Student: The target is a bacterial PD-(D/E)XK nuclease domain-containing protein.

Target sequence: MKKSKGRAGVDVYFENKLVARCFRKYEFYKFLEENKIKWQNIISKRLLPDDSMLVIVRETLFIIEVKYQQVAGSVDEKLQTCDFKRKQYLKLVTPLGLKVEYVYVLSDWFRKPEYKDVLEYIQSVNCHYKFNELPLAWLGLPVKRRN

Starting minibinder: QRERVFAKVLLFKDGDNWQLPLIVVDEDFDVGFGFLLLKGFSKEERKKRVEKFLKKYGNFDDEEVEKVLKELD

The predicted pose of the binder on its target:
Amino acid sequence: MKKSKGRAGVDVYFENKLVARCFRKYEFYKFLEENKIKWQNIISKRLLPDDSMLVIVRETLFIIEVKYQQVAGSVDEKLQTCDFKRKQYLKLVTPLGLKVEYVYVLSDWFRKPEYKDVLEYIQSVNCHYKFNELPLAWLGLPVKRRN
Amino acid sequence: QRERVFAKVLLFKDGDNWQLPLIVVDEDFDVGFGFLLLKGFSKEERKKRVEKFLKKYGNFDDEEVEKVLKELD
Repeated sequence: MKKSKGRAGVDVYFENKLVARCFRKYEFYKFLEENKIKWQNIISKRLLPDDSMLVIVRETLFIIEVKYQQVAGSVDEKLQTCDFKRKQYLKLVTPLGLKVEYVYVLSDWFRKPEYKDVLEYIQSVNCHYKFNELPLAWLGLPVKRRN
Repeated sequence: QRERVFAKVLLFKDGDNWQLPLIVVDEDFDVGFGFLLLKGFSKEERKKRVEKFLKKYGNFDDEEVEKVLKELD
């Protein structure tokens, strides 16, 4: 990976062509500033994603949020917020012509039957979840192979 | 014929925790195999998860995995 001098986040190249931009935490808001977007004028409270990575591929911003084992009861509510957060990010990046996809990367803890309904909810609002991993192909990124 | 991907691992660390690492296939192509959940796991479990991931998506053998694990220390 090559980090562009003076630009927020990390740039990802494949065959010398920029294929993705990755941001963590405050880096996304620096990216917005670089593109003259003032989040204060668009959303009432800044989203600061501690356990998330934000990845721009082509015309899509992917919000990748990690969830691992936590105490029961509090996690269901956190998993129910994906569509709200997706829409908040969409407000921020619509001026840039970007769509937004939201995906949870979950530990096996969330395979427990008690999470069945919230996982169905995630899919019902056109958000996503994956267990343990997220392949680059899912993001539409190239995967180089050698014979 | 088995396809093989040569990798140099570049990870996004969060302190002592690796979060959704991007595994680079070589220096000229900053695209790896994907993101892997490592946060919240012990050092030994993280190594096992990396090994499983590389074998699943990269067809890495034990020697290749060991080289990657040494670079992650």

Tutor: All structures and binding changes here are computed predictions, unconfirmed by measurement.

Student: What do the binder replacements Leu20→Ile and Leu36→Trp do?

Tutor: The starting design, our first parent, has no reliable pose, so neither strand leucine has known contacts. The pair is predicted to diminish binding. The pose stays uncertain, leaving no structural explanation.

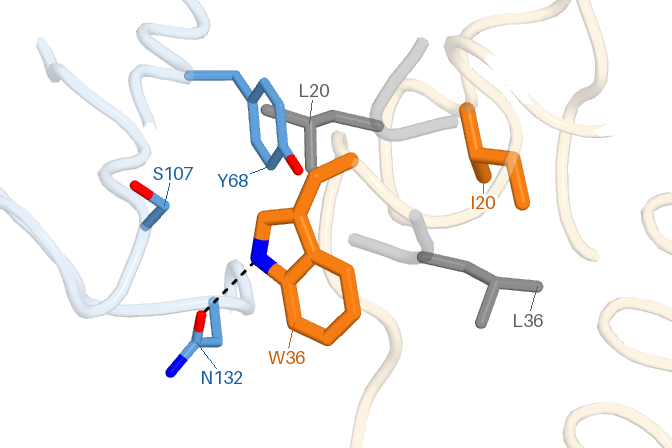
Leu20→Ile and Leu36→Trp are overlaid near target Tyr68, Ser107 and Asn132, with old side chains gray, new ones orange and target residues blue. Dashes in these pictures mark polar contacts in a single prediction; some don't hold up in repeat predictions, and the text doesn't count them.

Student: And Asp30→Tyr in the third strand, with Lys55→Arg in the helix?

Tutor: Again, the old contacts are unknown. Computed binding goes down, and there is still no dependable pose to show why.

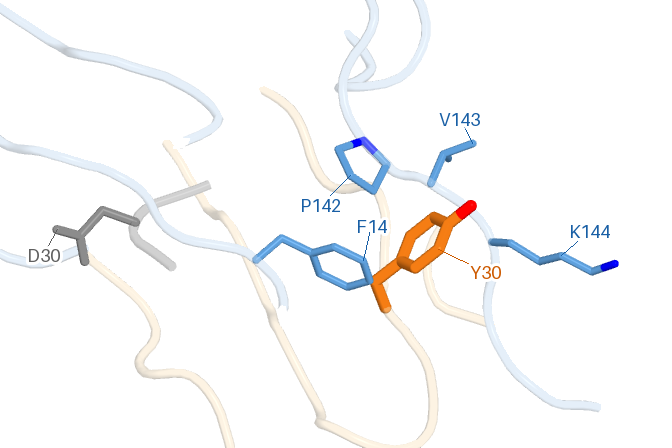
Asp30→Tyr is overlaid near target Phe14, Pro142, Val143 and Lys144.

Student: What about Phe6→Trp and Pro21→Leu, in the first and second strands?

Tutor: Neither old residue can be placed against the target. Predicted affinity is far higher, and this becomes the parent. A clear pose emerges, with Trp6 against target Val12 and Phe14, and Leu21 against target Cys22 and Val55. Both cover nonpolar surface, and removing proline may steady the strand, but their contributions can't be separated.

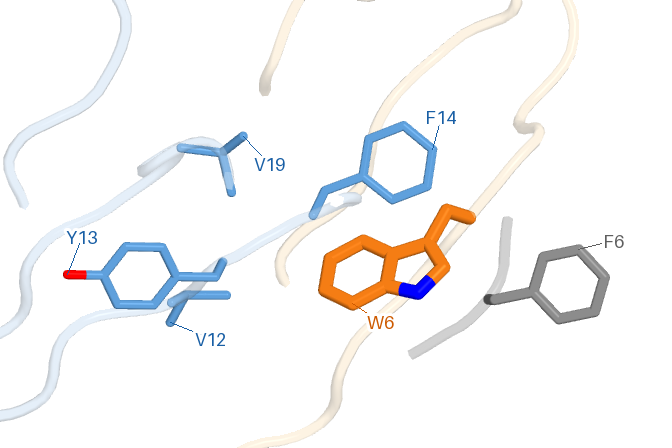
Phe6→Trp is overlaid beside target Val12, Tyr13, Phe14 and Val19.

Student: How about Phe35→Trp and Lys39→Ile?

Tutor: Phe35 rests on target Met53, Ile64, Val66 and Val105, and its backbone hydrogen-bonds to that of target Leu134. Lys39, in a loop, meets target Tyr68. These replacements are expected to hurt. Ile39 keeps its partner, but Trp35 trades Met53 for packing on Leu134, and binder Leu37 loses target Val105 and Ser107. The larger ring may displace its neighbor.

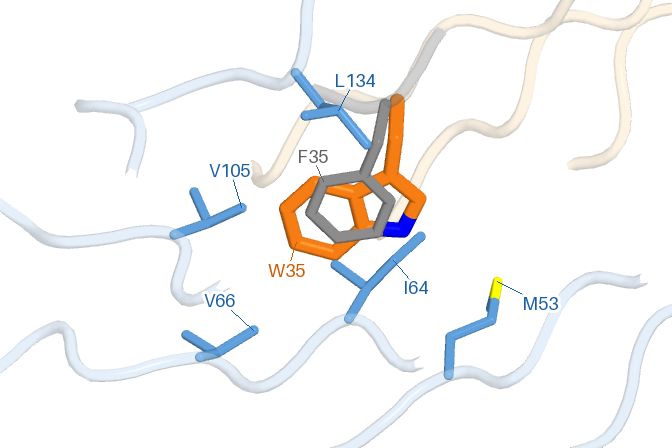
Phe35→Trp is shown with target Met53, Ile64, Val66, Val105 and Leu134.

Student: And Gly40→Ala with Tyr57→His?

Tutor: Gly40 grazes target Tyr68. The helix's Tyr57 hydrogen-bonds to target Glu133 and lies against it, Pro135 and Leu136. This design is much less likely to bind, by the model, and has no trustworthy pose. Histidine may cover too little surface, or the loop may need glycine's flexibility.

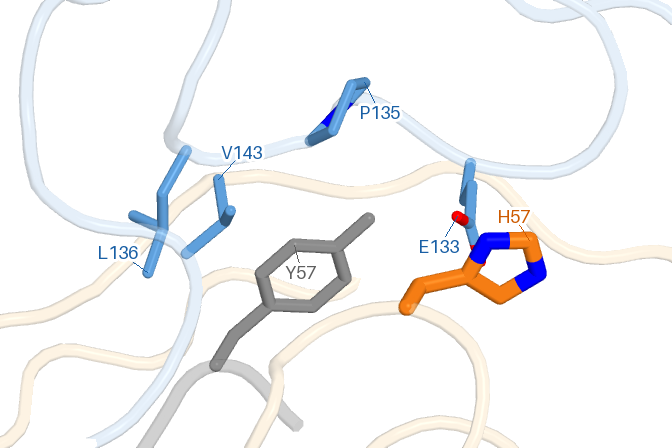
Tyr57→His is overlaid beside target Glu133, Pro135 and Leu136.

Student: What happens with Trp6→Lys and Phe12→Tyr?

Tutor: Trp6 covers target Val12 and Phe14, while Phe12 contacts target Arg24 and Met53. Predicted affinity is lower. Tyr12 keeps both partners, and Lys6 retains Phe14 and forms a salt bridge with target Glu15, but loses Val12. New contacts elsewhere, including binder Asp14's salt bridge to target Arg24, perhaps can't make up for the missing tryptophan.

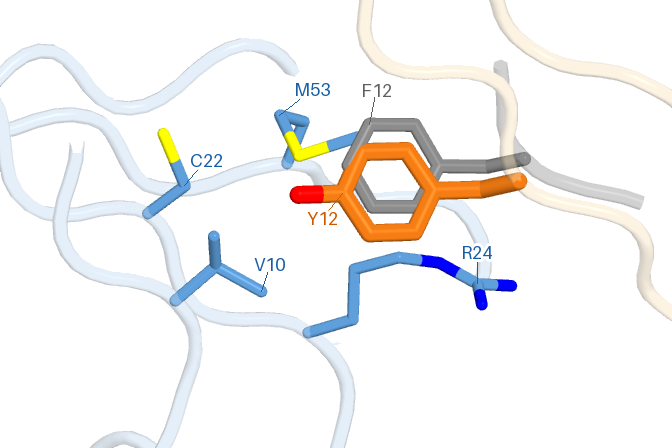
Phe12→Tyr is shown with target Val10, Cys22, Arg24 and Met53.

Student: What about Leu10→Asp, Asp26→Glu and Phe35→His?

Tutor: Leu10 touches target Val10, Asp26 brushes target Leu141, and Phe35 occupies the hydrophobic patch around target Ile64. Computed binding falls sharply, and the pose becomes uncertain. Putting aspartate and histidine against nonpolar surfaces probably costs water contacts without repaying them.

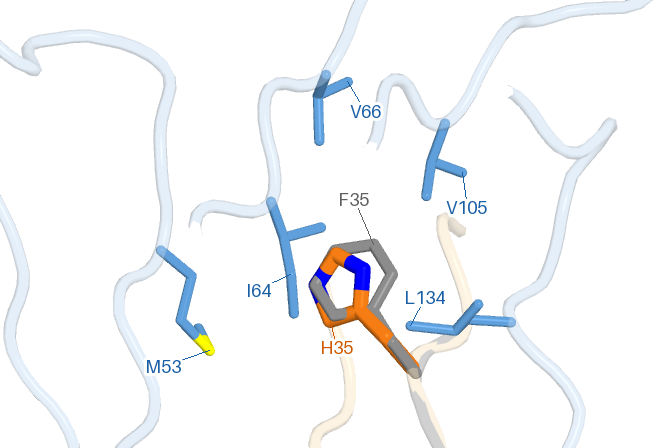
Phe35→His is overlaid among target Met53, Ile64, Val66, Val105 and Leu134.

Student: And Leu22→Gln, Phe33→Leu and Leu37→Glu?

Tutor: Leu22 just reaches target Leu136. Phe33 nestles among target Val55, Val57, Phe62, Ile64, Leu134 and Leu139. Leu37 meets target Val66, Val105, Ser107 and Asn132, pairing backbones with the last. The trio is expected to hurt badly, and no reliable pose remains. Leucine may underfill Phe33's pocket, while glutamate brings charge against valines.

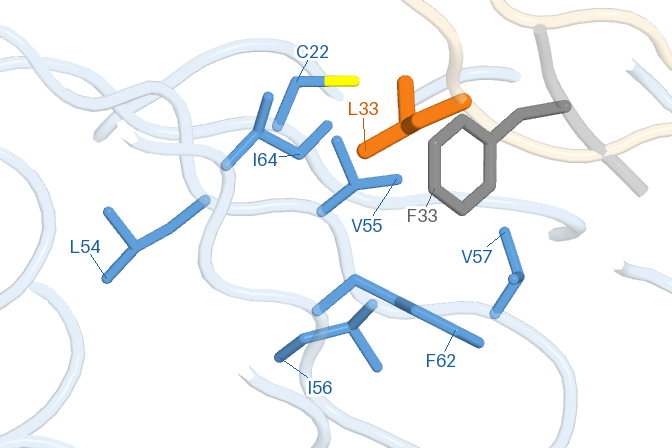
Phe33→Leu is overlaid among target Val55, Val57, Phe62 and Ile64.

Student: How do Val25→Ala, Phe53→Ile and Lys56→Leu fare?

Tutor: Val25 leans on target Phe14 and Phe53 on target Glu133, while Lys56 skims target Val143 and Lys144. Predicted affinity is much lower, with no clear pose. Shrinking Val25 and Phe53 may loosen the interface or the binder's own fold.

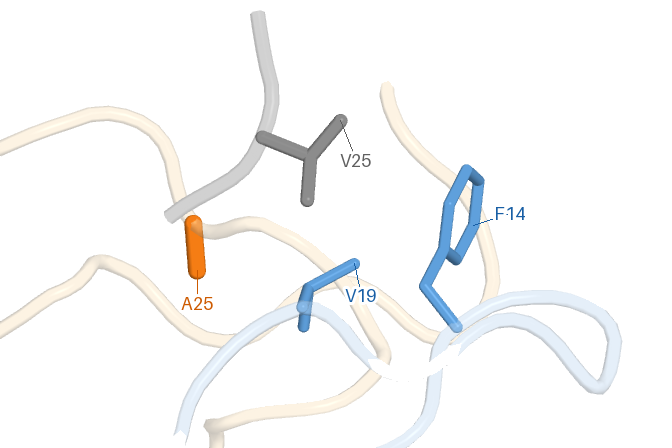
Val25→Ala is overlaid beside target Phe14 and Val19.

Student: What if Asp30→Tyr and Lys55→Arg come with Lys52→Arg on this parent?

Tutor: Asp30 lightly touches target Arg58 and Leu141, and neither helix lysine has a lasting target contact. The combination is predicted to boost binding and becomes the parent. Tyr30 hydrogen-bonds to Arg58 and packs against it and Leu141. Binder Val24 gains Leu141, and Phe35 gains packing on target Leu134. The arginines make no steady target contact, so tyrosine is a plausible but unisolated cause. Its earlier appearance may have lacked a settled interface to extend.

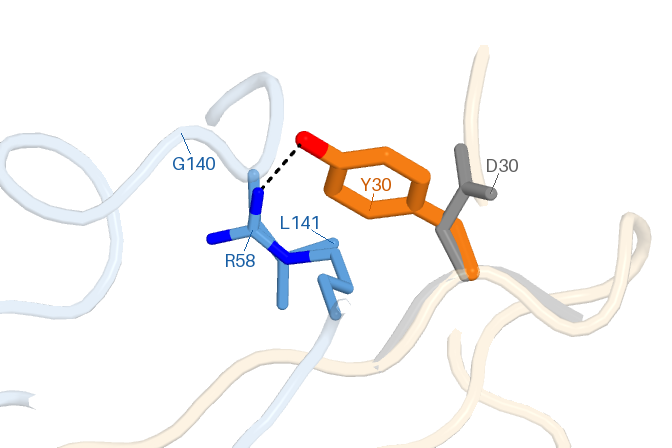
Asp30→Tyr is shown with target Arg58, Gly140 and Leu141.

Student: And Leu10→Arg with Gly32→Ile?

Tutor: Leu10 now only grazes target Val10, Val12 and Cys22, as Gly32 does target Leu136 and Leu141. Computed binding drops steeply, and the pose is unresolved. Like aspartate, arginine may be unwelcome by that nonpolar surface, or isoleucine may not fit glycine's space.

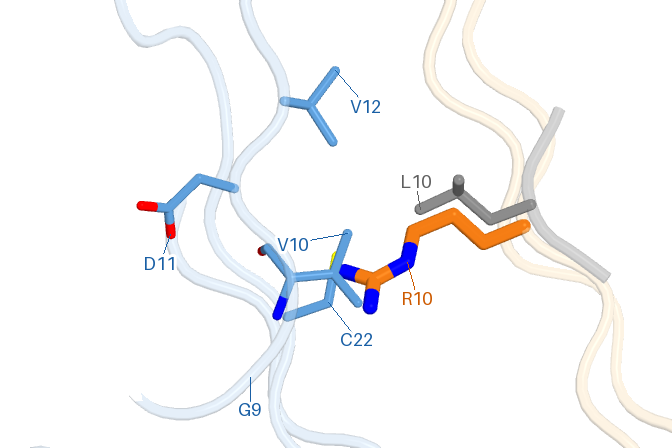
Leu10→Arg is overlaid near target Val10, Val12 and Cys22.

Student: What about Lys8→Phe and Lys39→Leu?

Tutor: Lys8 lies against target Val12, and Lys39 against target Tyr68. By the model, this design is far less likely to bind, and its placement is uncertain. The contacts don't explain why, though a greasier side chain is evidently no guarantee.

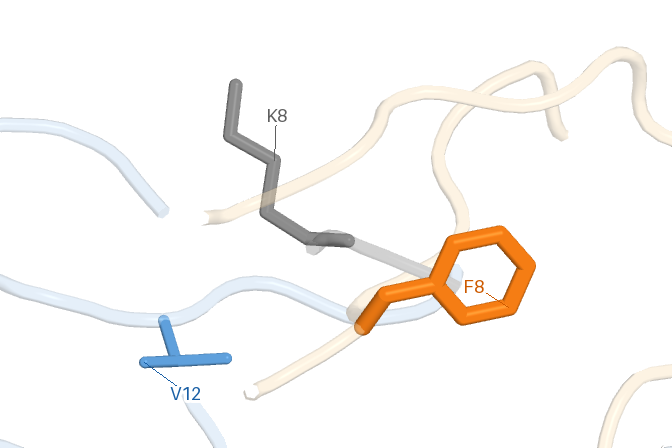
Lys8→Phe is shown beside target Val12.

Student: And Ile23→Met with Leu37→Ile?

Tutor: Ile23 contacts target Val12 and Ala20. Leu37 meets target Val66 and Val105 and pairs with target Asn132. Though conservative, these replacements are predicted to diminish binding greatly, leaving no dependable pose. Shape may matter as much as hydrophobicity, since methionine is floppier and isoleucine branches nearer the backbone.

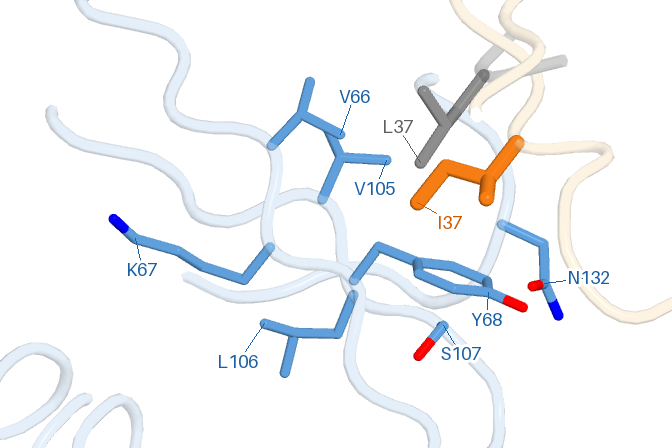
Leu37→Ile is shown with target Val66, Val105, Ser107 and Asn132.

Student: How about Glu3→Gln, Phe35→His and Lys39→Glu?

Tutor: Glu3 brushes target Arg146, Phe35 fills its hydrophobic patch, and Lys39 rests on target Tyr68. Predicted affinity is far lower, and the pose is again unclear. Histidine's polarity is a recurring suspect, but reversing the charge at binder position 39 could also contribute.

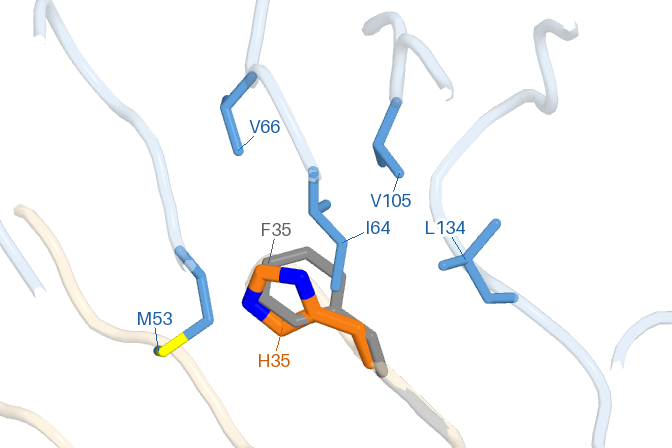
Phe35→His is overlaid beside target Met53, Ile64, Val66, Val105 and Leu134.

Student: And Phe12→Met with Val24→Tyr?

Tutor: Phe12 lies on target Arg24 and Met53, and Val24 on target Leu136 and Leu141. Computed binding goes down heavily, with no convincing pose. Methionine lacks the flat face that phenylalanine and tyrosine offer, and a ring may be too bulky in valine's place.

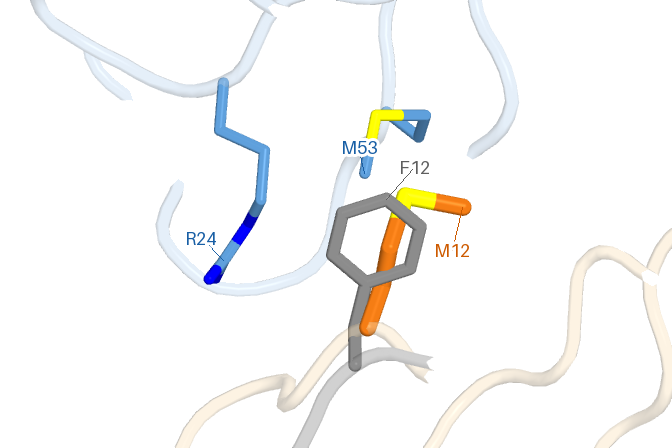
Phe12→Met is shown with target Arg24 and Met53.

Student: What do Tyr30→Ile, Phe35→Tyr and Tyr57→Trp do?

Tutor: Tyr30 engages target Arg58 and Leu141, Phe35 the patch around target Ile64, and Tyr57 target Glu133, Pro135 and Leu136. Predicted affinity is about the same, so the parent stays. Tyr35 keeps all its partners, and Trp57 still hydrogen-bonds to Glu133 and covers Pro135 and Leu136. Ile30 only grazes Arg58. Binder Gln19 gains target Met53, while Val24 loses Leu141 and Leu37 loses packing on target Asn132. Gains may offset losses, or Tyr30's contacts may be dispensable.

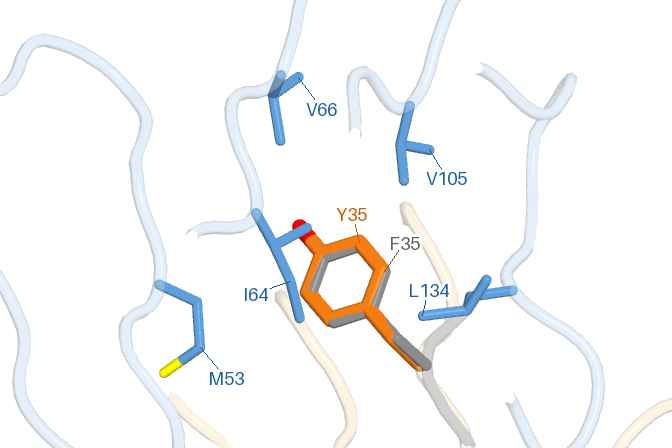
Phe35→Tyr is shown with target Met53, Ile64, Val66, Val105 and Leu134.

Student: Which design is best overall?

Tutor: The one carrying Phe6→Trp, Pro21→Leu, Asp30→Tyr, Lys52→Arg and Lys55→Arg, with far higher predicted affinity than the start.

Final sequence: QRERVWAKVLLFKDGDNWQLLLIVVDEDFYVGFGFLLLKGFSKEERKKRVERFLRKYGNFDDEEVEKVLKELD

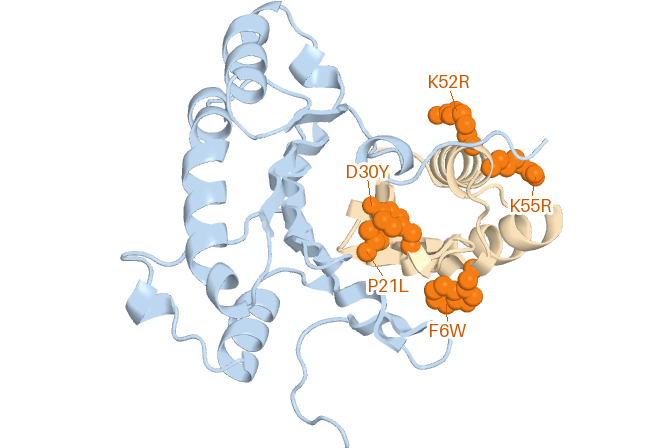
The final complex shows the target in pale blue, the binder in pale orange and side chains differing from the start as orange spheres.

Student: So what does this target want from a binder?

Tutor: The predictions favor a strand that pairs backbones with target Leu134 and Asn132 while laying binder Phe33, Phe35 and Leu37 across the hydrophobic surface around target Ile64, Val66 and Val105. Binder Trp6, Leu21, Ile23 and Val25 extend the nonpolar coverage over target Val12, Phe14, Cys22 and Val55.

At the edges, they favor an aromatic ring at binder position 12, by target Arg24, and a large hydrogen-bonding aromatic at 57, by target Glu133. Tyrosine suits binder position 30, though it may not be essential, and appears tolerated at 35.

Since the replacements came in groups, the warnings are tentative. On the binder, the predictions argue against charge at 10 or 37, histidine at 35 or 57, extra bulk at 24 or 32, tryptophan at 35, and replacing Lys39.